Minibinder variants against an Hpt domain-containing protein

The target is an Hpt domain-containing protein from unclassified Lachnospiraceae, and the sequence shown may be a single domain of it.

Target sequence: MTDLQKERLEGLGVNIEETMERFVENEALYFRCLNKLQDDKNFSLMCDAIEEGTDAGKAFDAAHALKGVSANLGLNKLFNELRVITEVFRAGSMDYDTDNLERLKAAYSEAISTIQTL

Starting binder sequence: MTKKEAEEFVKKLLKLLEEGKEEEVEEELVKKMGKNAYSDAAYLVMKLLLDGDITVEEAVEHIYKARKKASQ

In silico complex, binder last:
């Protein structure tokens, strides 16, 4: 992993040492898992459920799944925003903080954009 | 766990994933490694294997090493 790649991942909140430990120092494997985020439908499913506004269960399922993947990849900026909104949906509510959703969308977009430069 | 045992374990998990039994795979990983970051990462690795993004040998190597780390 180059110094530039480390810097870019750290910009997403990744702790490189901690994350490499859980992937047993296998950088190539980590990058493959990271790249699969681009194929993960849960962000779009969450956004669709939020737009519909009628089913907190659907919003929860998508947000919770994306939160889990984000945590496992070490994407802590994205994870922290998902953690907050997921609890709103878990409670059966669609009364999320709009600033939370805006930061979540920005963190997701930044993660996808950064992954594409690695 | 030996390398042979890790291979048998990976093949078992892959069969379960092919049958759509994702919760059982998570349970088997937790049973083998504990509920921790190693079992969480190993689940992602098994999904890569299911998708054909890595080989069985690559998954076995990861599972073998991860189990050793988890047993510290």
């Amino acid at each position: 992993m180059t110094d530039l790649q480390k810097e870019r991942l750290e910009g997403l909140g990744v702790n490189i040492e901690e994350t490499m430990e859980r992937f047993v120092e296998n950088e190539a494997l980590y990058f493959r898992c990271l790249n699969k985020l681009q194929d993960d439908k849960n962000f779009s499913l969450m956004c669709d459920a939020i737009e519909e506004g009628t089913d907190a269960g659907k919003a929860f399922d998508a947000a919770h799944a994306l939160k889990g993947v984000s945590a496992n990849l070490g994407l802590n900026k994205l994870f922290n925003e998902l953690r907050v909104i997921t609890e709103v949906f878990r409670a059966g509510s669609m009364d999320y903080d709009t600033d939370n959703l805006e930061r979540l969308k920005a963190a997701y977009s930044e993660a996808i954009s950064t992954i594409q430069t690695l | 766990m030996t390398k042979k045992e890790a291979e048998e374990f990976v093949k078992k998990l892959l069969k379960l994933l092919e049958e759509g039994k994702e919760e059982e795979v998570e349970e088997e990983l937790v049973k083998k490694m504990g509920k921790n970051a190693y079992s969480d990462a190993a689940y992602l690795v098994m999904k890569l294997l299911l998708d054909g993004d890595i080989t069985v040998e690559e998954a076995v190597e990861h599972i073998y090493k991860a189990r050793k780390k988890a047993s510290q």

Every structure and outcome here is computed, with each effect inferred by comparing predicted complexes, and nothing is measured.

1. The first variant makes the swap H62E in the starting design, which serves as the initial template. Binder His62, on helix 4, rests against target Phe23, Val24 and Leu29. The modelled interface deteriorates sharply, and the template is kept. The binder no longer has a reliable placement, so no new contacts can be read. A likely reason is that glutamate trades a ring for a carboxylate, which is costly to bury among hydrophobic side chains.

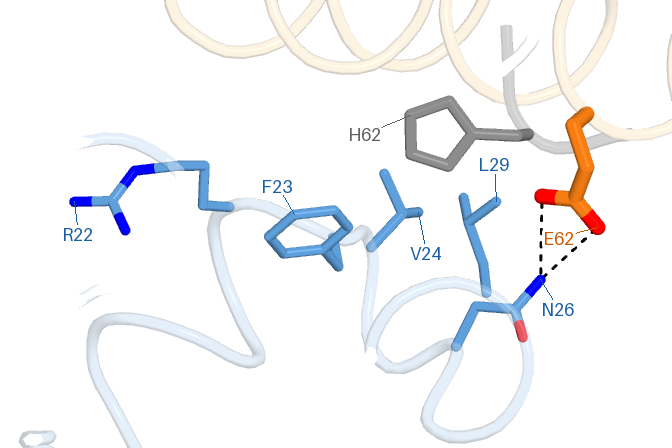
The H62E swap near target Phe23, Val24 and Leu29, with the old side chain in gray, the new one in orange and target residues in blue. Here and below, any dashes link polar atoms that lie close in one sampled model; a bond that most other predictions lack is treated as absent in the text.

2. H62A replaces the same histidine, the binder's contact with target Phe23, Val24 and Leu29, with alanine. This variant is predicted to bind far worse and is dropped. Its position on the target is again uncertain. Alanine brings no charge, so burying an acid cannot explain both results; the patch probably needs a side chain large enough to cover it.

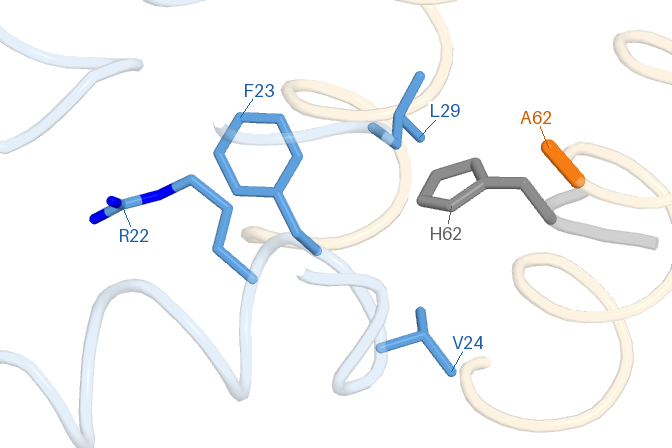
The H62A swap with target Arg22, Phe23, Val24 and Leu29.

3. A37L changes binder Ala37, a helix 3 residue that sits against target Arg22. The modelled interface deteriorates, and alanine stays. Leu37 reaches target Glu21 as well as Arg22, but the neighbouring binder Tyr38 loses its contact with Arg22. The larger side chain may compete with the tyrosine for room, and its charged surroundings offer little reward for extra hydrophobic surface.

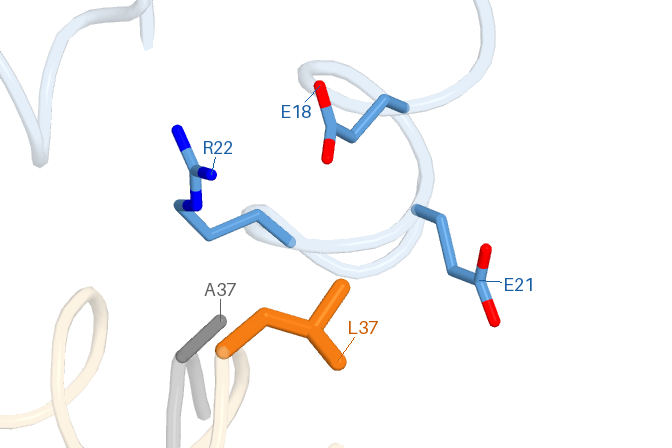
The A37L swap with target Glu18, Glu21 and Arg22.

4. Y43L replaces binder Tyr43, which lies on helix 3 but has no consistent contact with the target. The modelled interface is essentially unchanged, and the template stands. Leu43 does not engage the target either, which suggests that this position contributes little directly, even though it belongs to the main contacting helix.

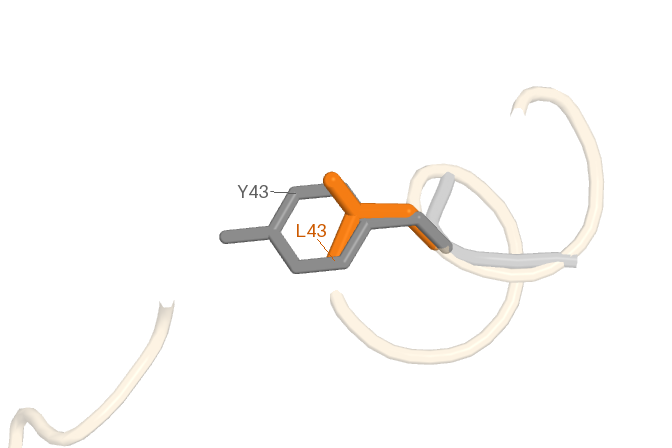
The Y43L swap, with no target residue close enough to be drawn.

5. This variant combines A37Y, I54W and E58Y. In the template, binder Ala37 touches target Arg22, the loop residue Ile54 lies against target Leu29 and Arg32, and Glu58 on helix 4 only grazes Arg32. Predicted binding is far worse, and all three swaps are discarded. No dependable arrangement of the complex emerges. Three large aromatic groups may be more than the surface can accommodate, but the loss cannot be assigned to any one of them.

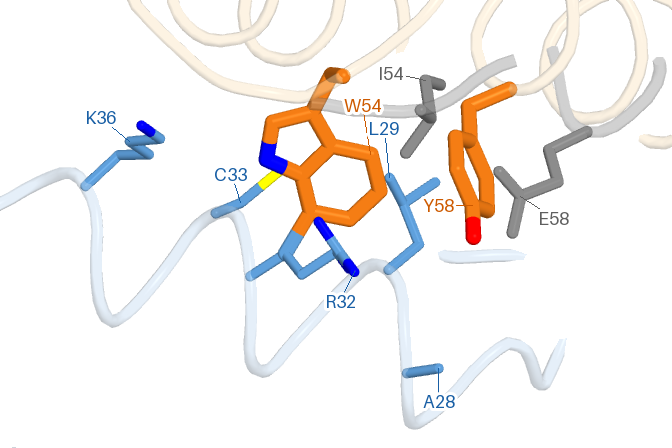
The I54W and E58Y swaps with target Leu29, Arg32, Cys33 and Lys36.

6. L44E alters binder Leu44, on helix 3, which leans against target Asn72. The modelled interface improves greatly, and this variant becomes the template. Glu44 keeps the contact with Asn72 and adds a hydrogen bond to it. Elsewhere, binder Asp53 loses its salt bridge to target Lys36, and binder Lys69 eases away from target Val24. The gain probably comes from giving the polar asparagine a hydrogen-bonding partner, which a leucine side chain cannot be, and this appears to outweigh the lost contacts.

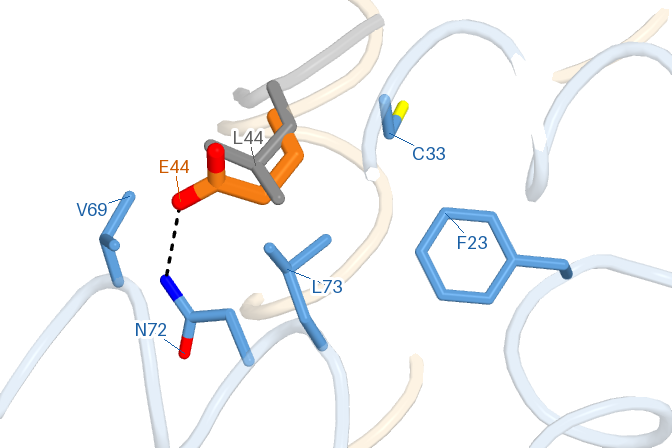
The L44E swap with target Cys33, Val69, Asn72 and Leu73.

7. D40N changes binder Asp40, one helical turn from Glu44 and also in contact with target Asn72. The variant is predicted to bind better, so the swap is carried forward. Asn40 touches Asn72 much as the aspartate does, while farther away binder Glu58 forms a salt bridge with target Arg32. Since the two side chains are nearly the same size, removal of the charge is the likely benefit, perhaps because it avoids crowding two carboxylates around one asparagine.

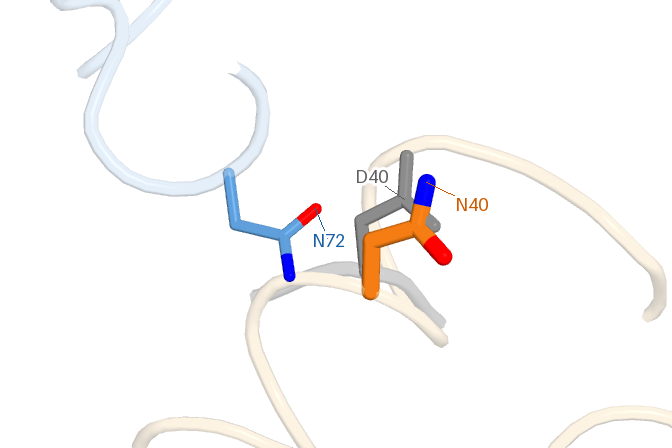
The D40N swap with target Asn72.

8. A37E, V45I and D51W are made together along helix 3. In the current template, binder Ala37 meets target Arg22, Val45 touches target Phe23 and Leu29, and Asp51 has a salt bridge to target Lys36. The modelled interface deteriorates, and none of the three is kept. Glu37 contacts Arg22 without forming a salt bridge, Ile45 keeps the valine's partners, and Trp51 merely lies against Lys36. Binder Asp53 takes over the salt bridge to that lysine, while Asn40 loses touch with target Asn72. Added bulk may shift the helix, though no single swap can be blamed.

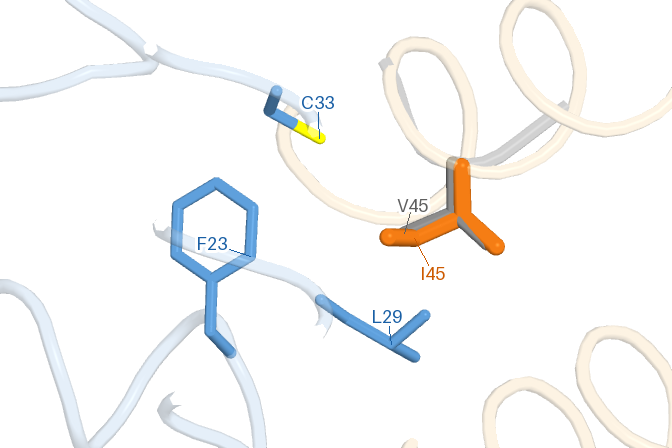
The V45I swap with target Phe23, Leu29 and Cys33.

9. The swaps here are N40G, T55S and H62F. Binder Asn40 touches target Asn72, the loop residue Thr55 has no regular partner on the target, and His62 at this stage contacts target Phe23 and Leu29. The modelled interface improves, and all three swaps enter the template. Gly40 makes a backbone hydrogen bond to Asn72, Ser55 stays clear of the target, and Phe62 spans Phe23, Val24 and Leu29. Binder Glu44 gains contact with target Cys33, whereas Val45 loses target Phe23 and Lys69 loses a salt bridge to target Glu21. Glycine may let the helix approach more closely, and phenylalanine plausibly suits the hydrophobic patch, but their shares of the gain cannot be separated.

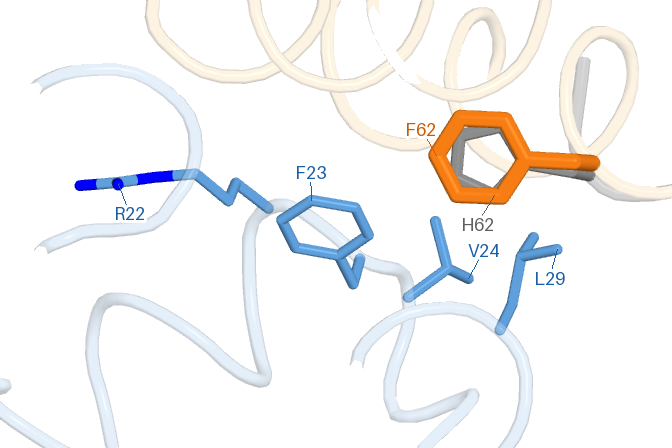
The H62F swap with target Arg22, Phe23, Val24 and Leu29.

10. G40D puts the original aspartate in place of binder Gly40, whose backbone hydrogen-bonds to target Asn72. Predicted binding is much worse, so glycine is retained. Asp40 still touches Asn72, but the backbone hydrogen bond is gone. The side chain probably obstructs the close approach and also restores an unhelpful charge beside Glu44. Both asparagine and glycine have now outperformed aspartate here in direct comparisons.

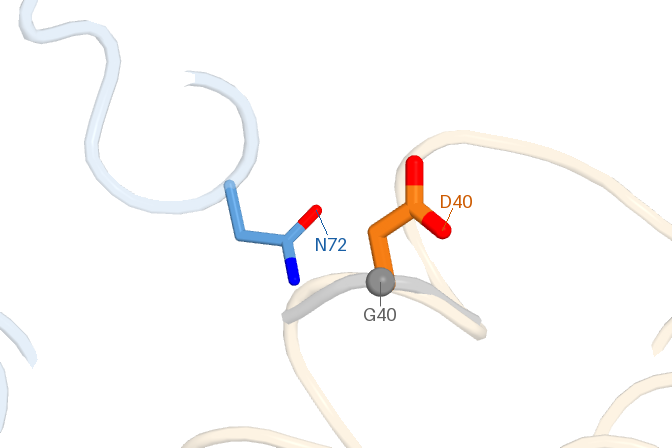
The G40D swap with target Asn72.

11. A37I places a branched side chain at binder Ala37, next to target Arg22. This variant is predicted to bind worse and is set aside. Like leucine, Ile37 touches both Glu21 and Arg22 on the target, but this time binder Tyr38 keeps its contacts. Displacement of the tyrosine therefore cannot be the general explanation. Hydrophobic bulk may simply fit poorly against these charged residues, and isoleucine also favors a helix less than alanine does.

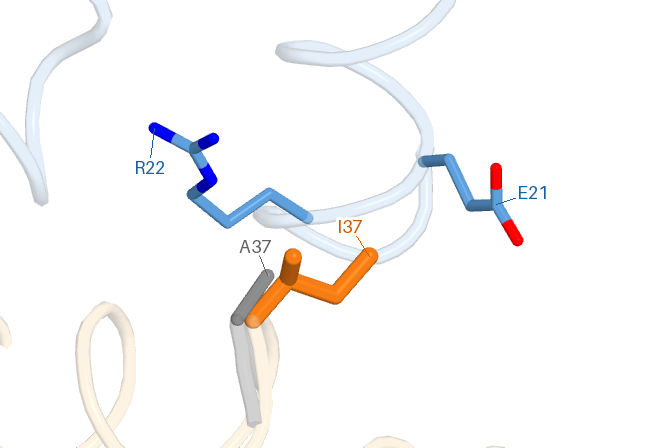
The A37I swap with target Glu21 and Arg22.

12. D53T, F62K and K69W form the next variant. Binder Asp53 has a backbone hydrogen bond to target Arg32, Phe62 covers target Phe23, Val24 and Leu29, and Lys69 only brushes Val24. The modelled interface deteriorates severely, leaving the template as it is. The binder cannot be placed with any certainty. Lys62 is a natural suspect, since it puts a charge on the hydrophobic patch and the earlier swaps that remove the ring end the same way, but the other two changes may contribute.

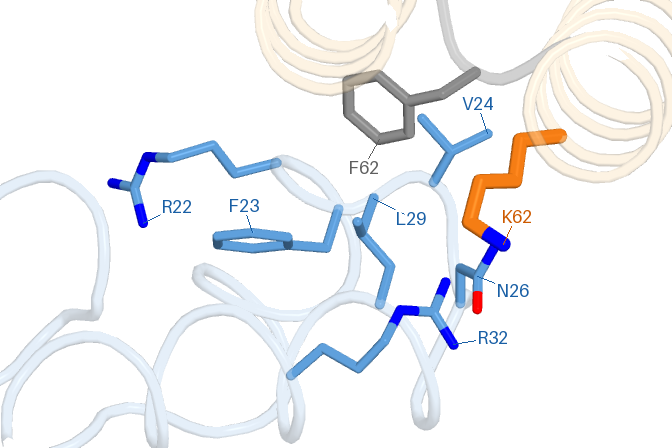
The F62K swap with target Phe23, Val24, Leu29 and Arg32.

13. D51N exchanges binder Asp51, the salt-bridge partner of target Lys36, for its neutral counterpart. The variant is predicted to bind about as well as the template, which keeps its aspartate. Asn51 remains against Lys36 without the salt bridge, and binder Leu48 picks up a contact with target Leu29. The charge pair appears to be dispensable, as is often the case where water can surround both partners, although the new leucine contact may offset a loss.

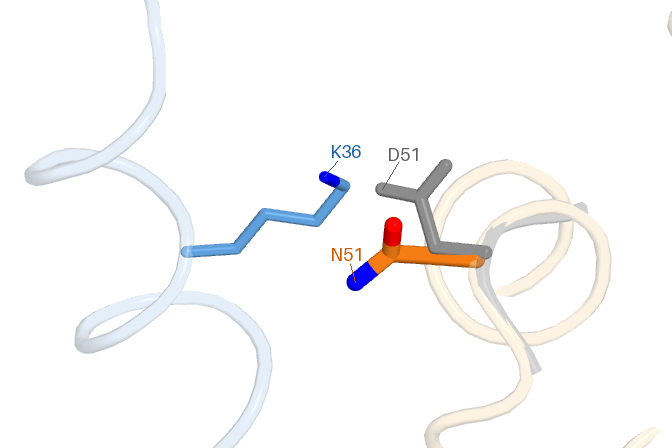
The D51N swap with target Lys36.

14. This variant carries G40D, K47L and R67Y. Binder Gly40 hydrogen-bonds through its backbone to target Asn72, Lys47 makes only glancing contact with target Lys36 and Val69, and Arg67 has no lasting contact with the target. The modelled interface deteriorates greatly, and the set is rejected. Asp40 again touches Asn72 without the hydrogen bond, Leu47 settles against Lys36, and Tyr67 finds no partner. Binder Tyr38 gains target Val24, while Glu44 loses target Cys33. G40D causes a large loss by itself and could account for this one, so little is learned about the other two swaps.

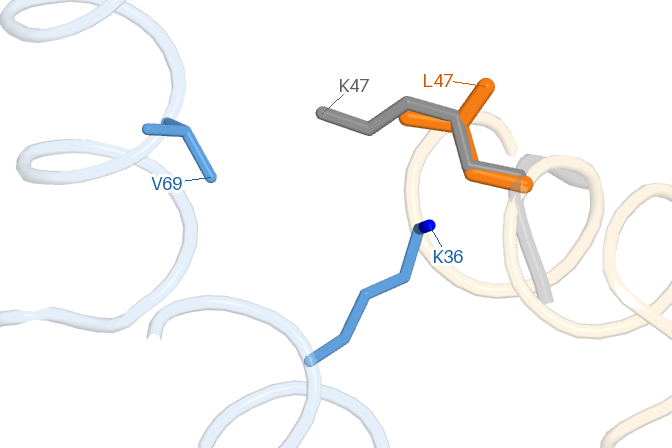
The K47L swap with target Lys36 and Val69.

15. E44K reverses the charge of binder Glu44, which lies against target Cys33, Val69 and Asn72 and hydrogen-bonds to the asparagine. The variant is predicted to bind far worse, and glutamate stays. The prediction no longer settles on a trustworthy complex. With leucine also much poorer than glutamate, the site seems to want more than length or polarity. A hydrogen-bond acceptor with the right reach is the likely need, and the ammonium group of lysine can only donate.

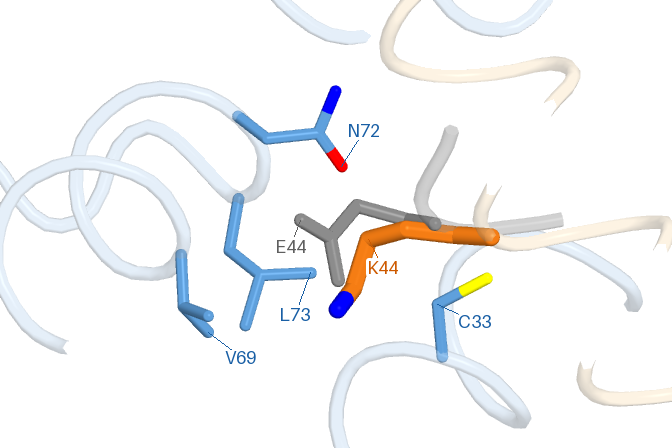
The E44K swap with target Cys33, Val69, Asn72 and Leu73.

16. A37W introduces tryptophan at binder Ala37, whose partner is target Arg22. The modelled interface deteriorates, and the swap is not adopted. Trp37 touches Arg22 and extends to target Glu18. As with leucine and isoleucine, reaching farther brings no benefit. The contacts alone do not explain the loss, but the pattern suggests that this charged stretch of the target accommodates a small side chain best.

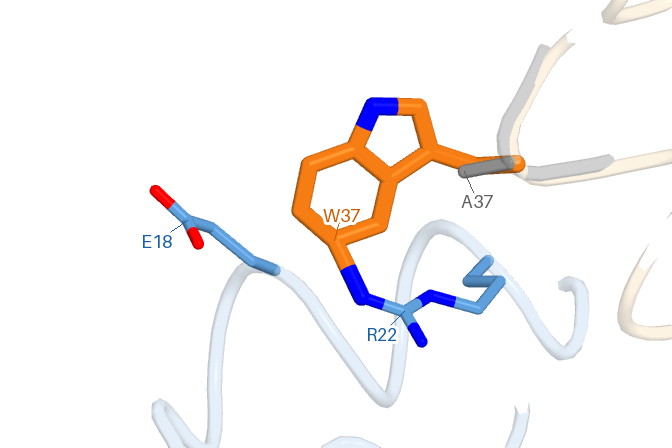
The A37W swap with target Glu18 and Arg22.

17. L48V shortens binder Leu48, on helix 3, which rests against target Arg32, Cys33 and Lys36. The modelled interface holds roughly steady, and leucine remains in the template. Val48 keeps Arg32 and Cys33 but no longer reaches Lys36. Binder Val45 regains target Phe23, and binder Asp51 comes close to the like-charged target Asp39. These small shifts may cancel, and the site appears to tolerate either aliphatic side chain.

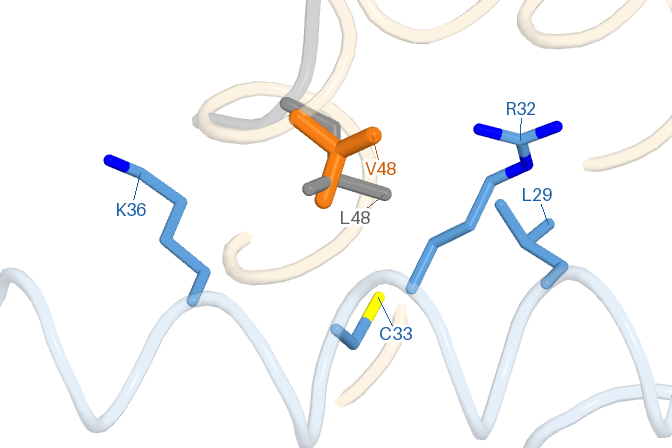
The L48V swap with target Leu29, Arg32, Cys33 and Lys36.

The best design overall is variant 9, which differs from the start by D40G, L44E, T55S and H62F. Its interface is modelled with confidence, and it is predicted to bind far better than the starting design.

Final binder sequence: MTKKEAEEFVKKLLKLLEEGKEEEVEEELVKKMGKNAYSGAAYEVMKLLLDGDISVEEAVEFIYKARKKASQ

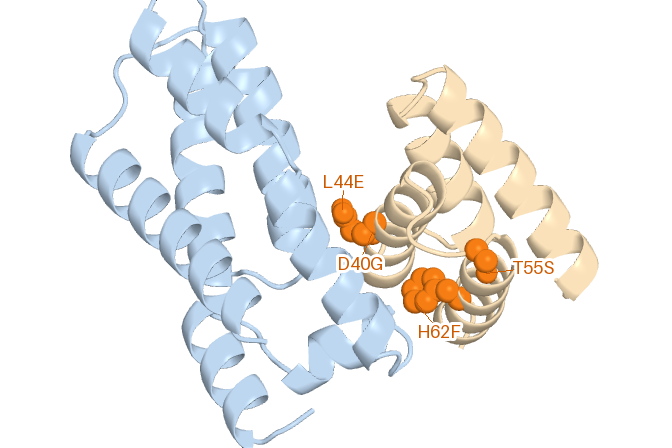
The whole final complex, with the target in pale blue, the binder in pale orange and the side chains that differ from the start as orange spheres.

The predictions favor a binder that satisfies two sites on this target. One is the hydrophobic patch of Phe23, Val24 and Leu29, which wants a ring at binder position 62. Histidine and phenylalanine both serve, while alanine and glutamate are strongly disfavored, and lysine may be too. The other is target Asn72, best met by a hydrogen-bonding glutamate at binder position 44 and an uncharged residue at position 40, where glycine allows a backbone hydrogen bond. Leucine or lysine at 44 and aspartate at 40 are to be avoided.

Around these sites, the predictions favor keeping binder Ala37 small against target Arg22, since larger hydrophobic residues add contact yet weaken predicted binding. Binder position 48 accepts leucine or valine, and position 51 accepts aspartate or asparagine beside target Lys36. The remaining modelled contacts come from binder Tyr38 with target Glu21 and Arg22, Ala41 with Arg22 and Phe23, Val45 and Ile54 with Leu29, Asp53, Ile54 and Glu58 with Arg32, and Lys65 with Val24. None of these binder residues is swapped alone, so their individual needs remain open, but the variants that add bulk at several interface positions at once are predicted to bind worse.